The target was an N-acetyltransferase domain-containing protein.

Target sequence: MTGLSFRTAVAADLPRVVALIADDAIARSRTGEVGPPHEAAFASIDADPHNELVVVELDGEVVGTMQLTVIPGISRNGASRLLVEAVRVDRRLRGQGVGRAMMAWAHAWGVARGCTLAQLTSDKQRADAHRFYRSIGYEQSHEGFKRPLPPR

Starting sequence of the 89-residue minibinder: SKEEERRIAPFLVALEFLAVAMEKALKEGISKEEEEQWKRDAELLAVIYFPDPKEKEKFIKIAEEVADFLKKGGTAEEGMKKAREKAKQ

This is the structural model for those sequences.
Amino acid sequence: MTGLSFRTAVAADLPRVVALIADDAIARSRTGEVGPPHEAAFASIDADPHNELVVVELDGEVVGTMQLTVIPGISRNGASRLLVEAVRVDRRLRGQGVGRAMMAWAHAWGVARGCTLAQLTSDKQRADAHRFYRSIGYEQSHEGFKRPLPPR
Amino acid sequence: SKEEERRIAPFLVALEFLAVAMEKALKEGISKEEEEQWKRDAELLAVIYFPDPKEKEKFIKIAEEVADFLKKGGTAEEGMKKAREKAKQ
Repeated sequence: MTGLSFRTAVAADLPRVVALIADDAIARSRTGEVGPPHEAAFASIDADPHNELVVVELDGEVVGTMQLTVIPGISRNGASRLLVEAVRVDRRLRGQGVGRAMMAWAHAWGVARGCTLAQLTSDKQRADAHRFYRSIGYEQSHEGFKRPLPPR
Repeated sequence: SKEEERRIAPFLVALEFLAVAMEKALKEGISKEEEEQWKRDAELLAVIYFPDPKEKEKFIKIAEEVADFLKKGGTAEEGMKKAREKAKQ
């Protein structure tokens, strides 16, 4: 597969990014509904030098997205961590190496910014995703805990 | 040099990714399909990172040498040490 390219998302990408994140039914719609919360989140990401919303294009069409964050830390001898989130590939292109290329690109992105560790979380029920991440060197060494916080 | 090391850093990160993936697949009993996918991944990373055909060919050659080293029982860490030296040439 040739013609993949990576770039920072722009506001015009939001409908496509939201569609890619929404679920496995993405193939029925290439655009998602964008509202004020998405616009505010994008503005915050765009303004944050430690954060990047990335899109991957194939022949000019956005076919994948991920969000990358540099997390400075005191633990681990002051090492910065790369957090990889919301990795999504267009359903029609799955199994063709796009996800692997995205992760390799994410690792290069993090190394360039001083990260020495990459981390992510995956839903406990996603055995296919767990197998994928293990196949590229991730260890399932920790537990994830999530809790809602009250609204503002 | 510092400039050469900065120049080869994306090369080495992409190679390390491929080396770790091959090492993991070998430990679990690599299939023909997994090996073919690995070769496709190497080609894809080469195209993404190296528009110069000469650098692209160099990347793929080194990646295959690392894979052969791993198939003979080497580790990804050892293979990457050898690859770093070749990347500087």

All structures and binding effects described here are model predictions, and experiments might show otherwise.

The first mutant, A9Q/K24N, altered the binder's first helix and improved predicted binding. A9 had made no lasting contact with the target, whereas the longer Q9 reached target V111. K24 had rested against target S135 and G137; N24 kept S135, lost G137 and formed hydrogen bonds to the backbone of R134 and S135. An amide suits exposed backbone groups, but the gain could have come from either replacement. Both were carried forward, and the mutant became the incumbent, the best design so far.

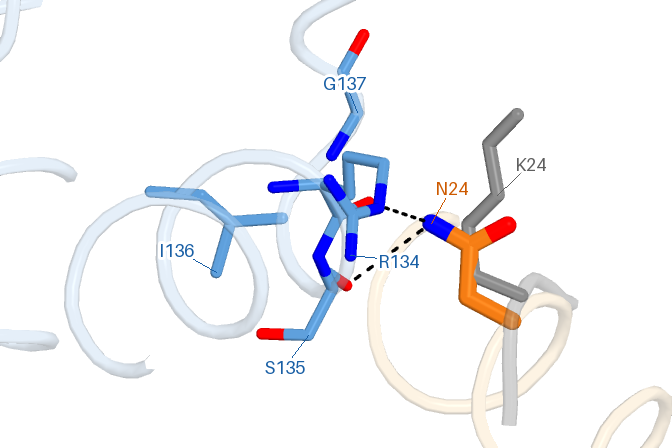
K24N beside target R134, S135, I136 and G137, with the old side chain in gray, the new one in orange and target residues in blue. Only one of the repeated predictions is pictured each time, with dashes for its possible hydrogen bonds; the text goes by what most predictions agree on, which may be fewer bonds.

D41L/I48V, in the binder's second helix, sharply reduced predicted binding. D41 had formed a salt bridge with target R100, and I48 had packed against L4 and F6 on the target's strand. The mutant could not be placed reliably on the target, so its contacts were unknown. Leucine cannot pair with a charge and valine has less reach than isoleucine, so either change might have been costly. Neither was kept.

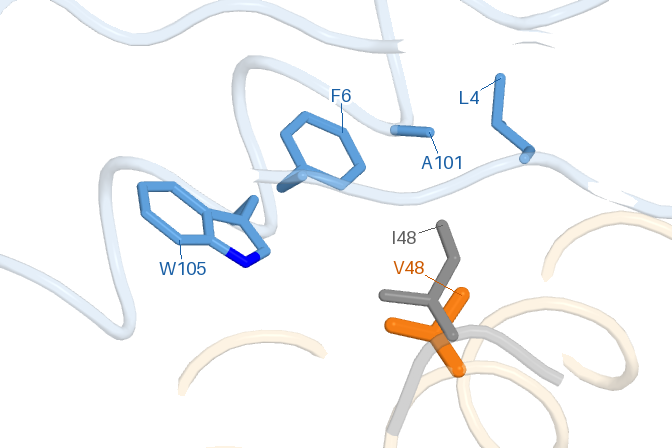
I48V laid onto the earlier design's pose, with target L4, F6, A101 and W105.

With P10L/N24H, both in the first helix, predicted binding improved. P10 had no consistent partner on the target, while L10 grazed A108. H24 retained the hydrogen bond to the R134 backbone and gave up the one to S135, but its ring lay against both residues. The broader packing may have helped, as may the removal of a proline, which tends to strain a helix. Their contributions were not separated, and both entered the incumbent.

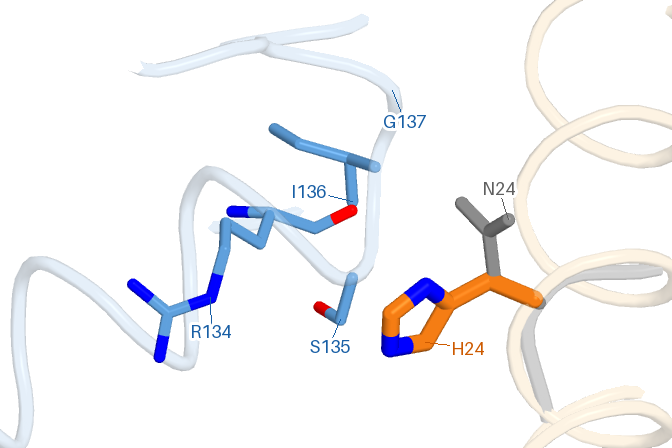
N24H with target R134, S135, I136 and G137.

Q37E, in the second helix, left predicted binding essentially unchanged. Q37 had lain against target R100, and the similarly sized glutamate kept that contact while adding a salt bridge. Since binder D41 already paired with this arginine, another negative charge may have had little to offer. The incumbent retained Q37.

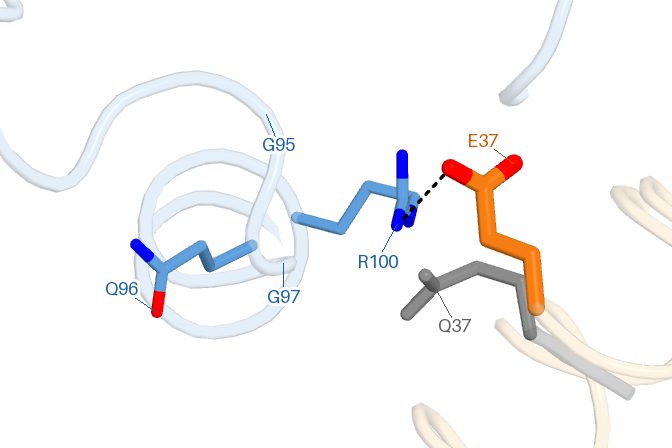
Q37E with target G95, Q96, G97 and R100.

Predicted binding fell steeply when the same position was changed by Q37W. The glutamine's contact with target R100 gave way to an uncertain binding arrangement. Tryptophan can stack against arginine, but a site that accepted slender, flexible glutamine and glutamate perhaps lacked room for a rigid double ring. The replacement was discarded.

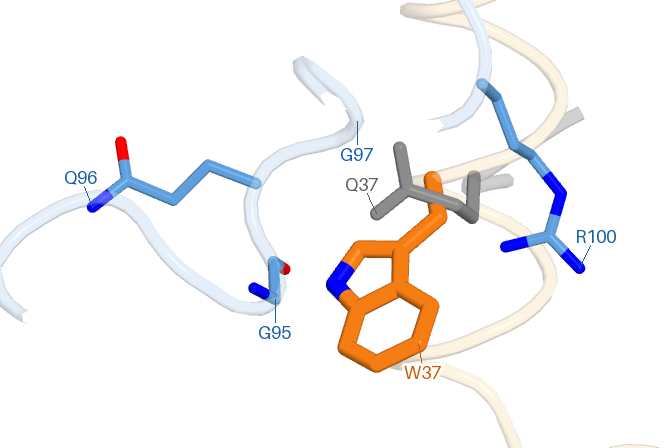
Q37W with target G95, Q96, G97 and R100.

V20L, in the first helix, greatly reduced predicted binding. V20 had only brushed target S135, I136 and G137, where a helix runs into a loop, and no dependable complex emerged with leucine. Such light contacts did not explain so large an effect, although the longer side chain may have fitted poorly there. Valine stayed.

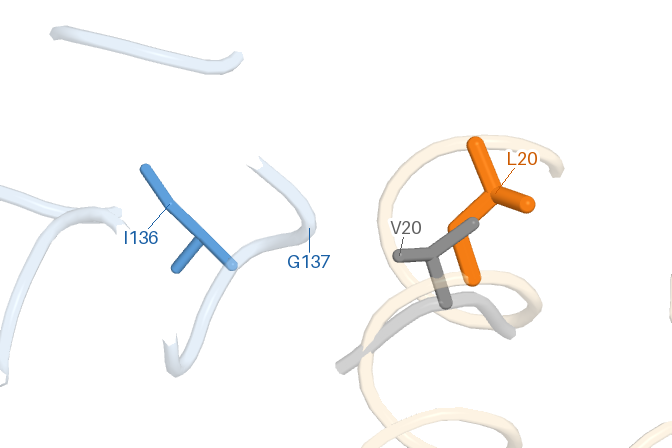
V20L with target I136 and G137.

The mutant V20E/I48E, with a replacement in each of the two helices, also showed a large reduction in predicted binding. Its position on the target was unresolved. It placed carboxylates where V20 had skimmed target S135 to G137 and where I48 had met the hydrophobic L4 and F6. Shielding a charge from water without a partner is costly, which made E48 a plausible cause, but E20 could not be excluded. The incumbent stood.

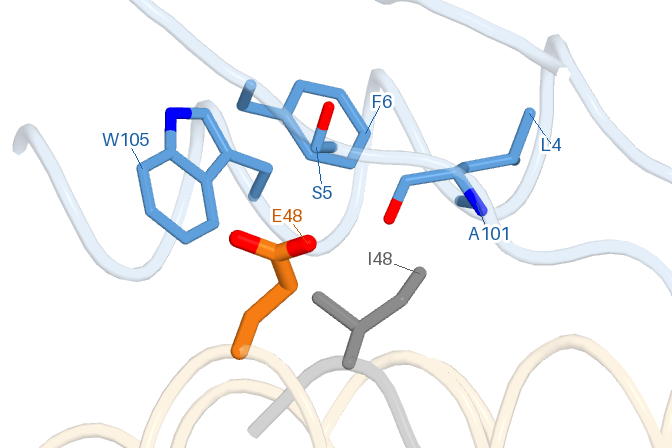
I48E with target L4, S5, F6, A101 and W105.

For L44F/Y49R, in the second helix, predicted binding was strongly reduced. F44 touched the same target residues as L44, namely M1, L4 and A101. Y49 had packed against target W105 and hydrogen-bonded to its backbone; R49 still met W105 but bonded to the backbone of A104 instead. These similar contacts did not account for the loss. Crowding by phenylalanine and a charge on a largely nonpolar surface were both possible causes, and neither replacement was adopted.

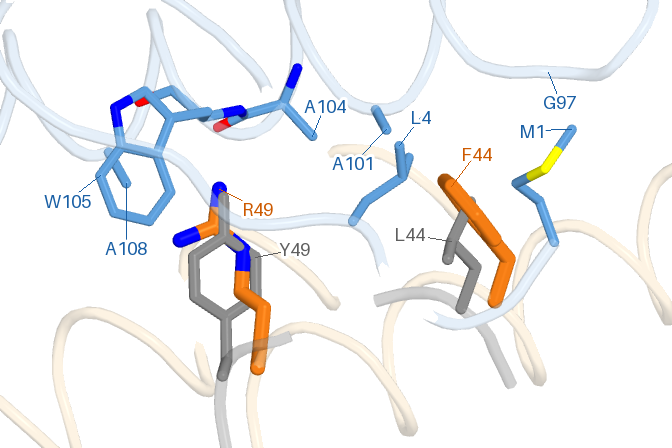
L44F/Y49R with target M1, L4, G97, A101, A104, W105 and A108.

V20L/A21L enlarged adjacent residues of the first helix and reduced predicted binding severely. L20 remained in faint contact with target S135 and I136 but lost G137. A21 had just reached S135, whereas L21 packed against R100, S135 and I136. The additional contact thus did not yield a better design. Because V20L had been damaging by itself, the loss could not be assigned to L21, and the incumbent kept both smaller residues.

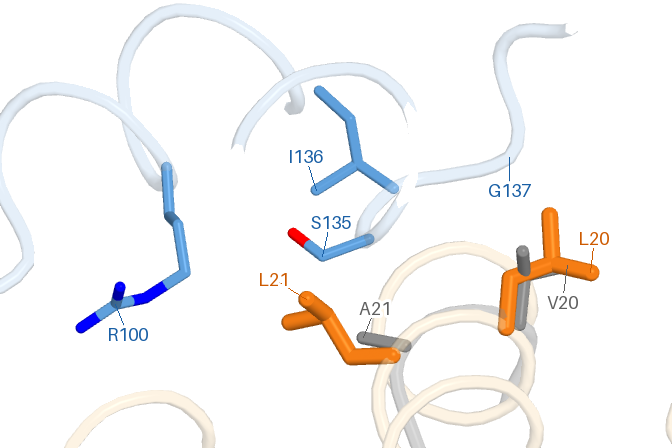
V20L/A21L with target R100, S135, I136 and G137.

Y49F removed a hydroxyl group from the second helix, and predicted binding improved. The tyrosine's hydrogen bond to the target W105 backbone disappeared, but phenylalanine extended its packing from W105 to A104 and A108. Elsewhere, binder L44 lost contact with target M1. The result suggested that a nonpolar ring seated against these alanines and the tryptophan was worth more than the hydrogen bond. This mutant became the incumbent.

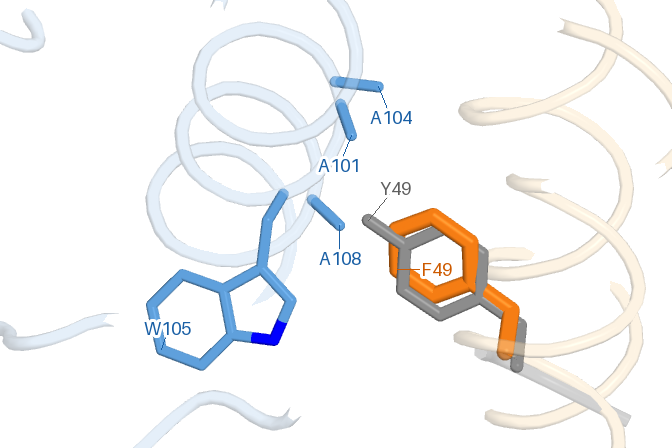
Y49F with target A101, A104, W105 and A108.

A large drop in predicted binding followed D41N, in the second helix. Aspartate had both packed against target R100 and formed a salt bridge with it, and the asparagine mutant had no well-defined placement. Asparagine is nearly the same size but neutral, so this single replacement pointed to the charge as the important property. That reading also fitted the earlier loss with D41L/I48V. D41 was retained.

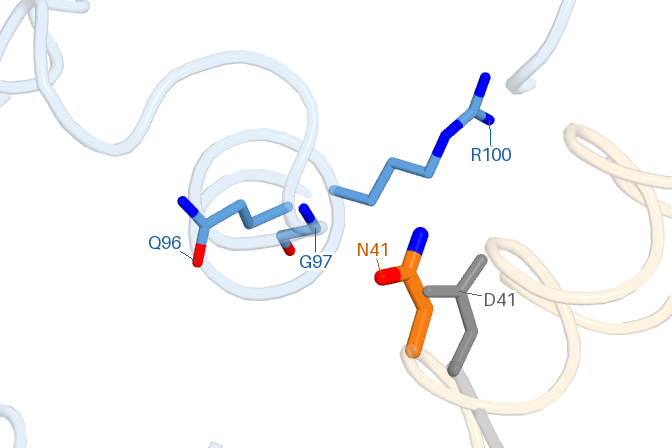
D41N with target Q96, G97 and R100.

F17Y/L44K, spanning the two helices, left predicted binding much reduced. F17 had been extensively engaged with target R100, M103, A104, H107 and I136, and L44 with L4 and A101. No trustworthy arrangement was obtained for the mutant. A hydroxyl at the tip of the enclosed ring or a lysine charge against nonpolar residues could each have disturbed the interface, and their effects could not be told apart. Both were rejected.

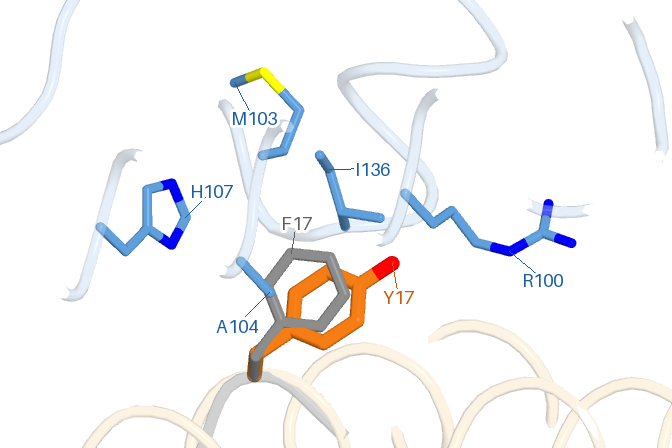
F17Y laid onto the earlier design's pose, with target R100, M103, A104, H107 and I136.

A21R, in the first helix, likewise reduced predicted binding by a wide margin. Alanine had made only glancing contact with target S135, and where the arginine mutant would sit remained unclear. Leucine at this position had reached target R100, so arginine may have brought like charges together, or simply been too large. The incumbent kept A21.

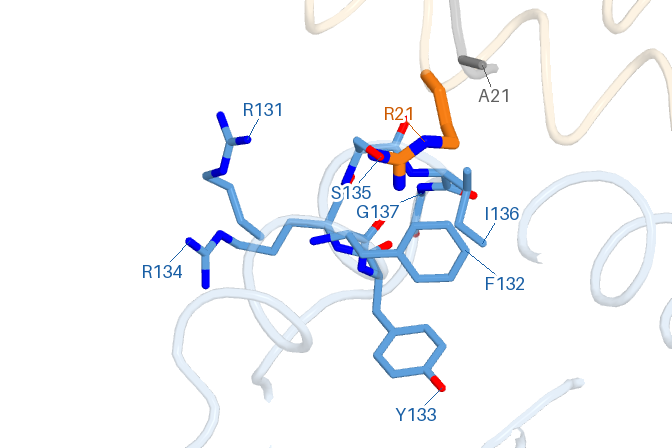
A21R laid onto the earlier design's pose, with target residues R131 through G137.

V20L was tried again, now in the incumbent carrying F49, and predicted binding was reduced, though less drastically than before. V20 lightly touched target I136 and G137, while L20 brushed only S135. The shift was consistent with leucine fitting less well than the compact valine at this helix end, though the contacts were too sparse to establish a cause. V20 again remained.

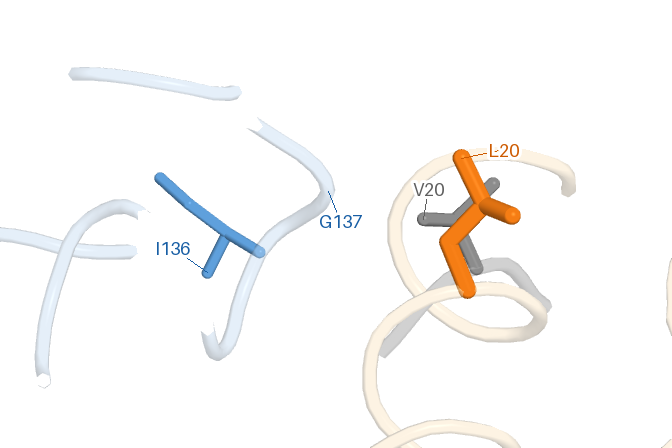
V20L with target I136 and G137.

Q37N/F49L, in the second helix, substantially reduced predicted binding. The shorter N37 no longer held Q37's contact with target R100. L49 only skimmed W105, where F49 had packed against A104, W105 and A108, and binder L44 regained contact with target M1. Both replacements appeared to pull side chains back from the target, so neither could be blamed alone, and neither was carried forward.

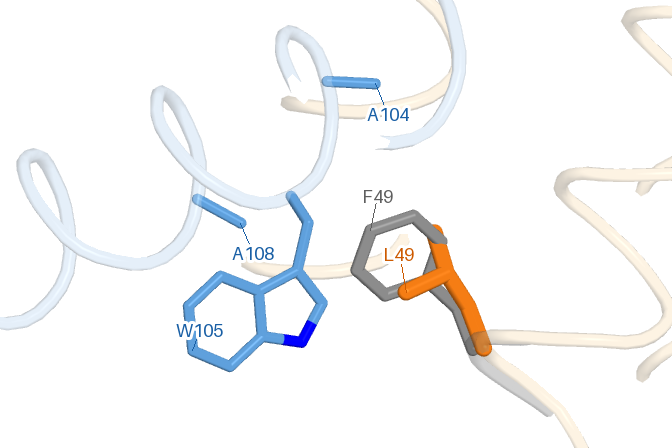
F49L with target A104, W105 and A108.

The best design overall was therefore A9Q/P10L/K24H/Y49F relative to the start. Its predicted binding was greatly improved, and its interface was modelled with confidence.

Final sequence: SKEEERRIQLFLVALEFLAVAMEHALKEGISKEEEEQWKRDAELLAVIFFPDPKEKEKFIKIAEEVADFLKKGGTAEEGMKKAREKAKQ

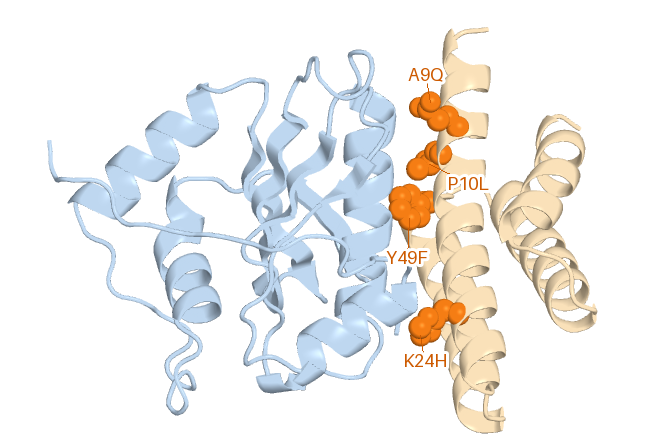
The whole final complex, with the target in pale blue, the binder in pale orange and side chains that differ from the start as orange spheres.

Taken together, the predictions favored a binder that covered the target helix from R100 to V111, and the neighboring L4 and F6, with well-fitted nonpolar side chains. Binder V13, F17, L44, L45, I48 and F49 carried this surface. Phenylalanine was preferred to tyrosine at 49, whereas V13 and L45 were never varied, and 17, 44 and 48 were changed only in pairs. Around this core, the predictions favored a negative charge at binder position 41 to pair with target R100, and glutamine or glutamate at 37. They also favored a hydrogen-bonding side chain at 24 facing the R134 backbone, together with Q9 and L10 at the edge, although these gains were not isolated. The changes to avoid, on the same computed evidence, were neutralizing D41, placing a bulky ring at 37, enlarging V20 or A21 and, less certainly, putting charges into the nonpolar core or shortening its side chains.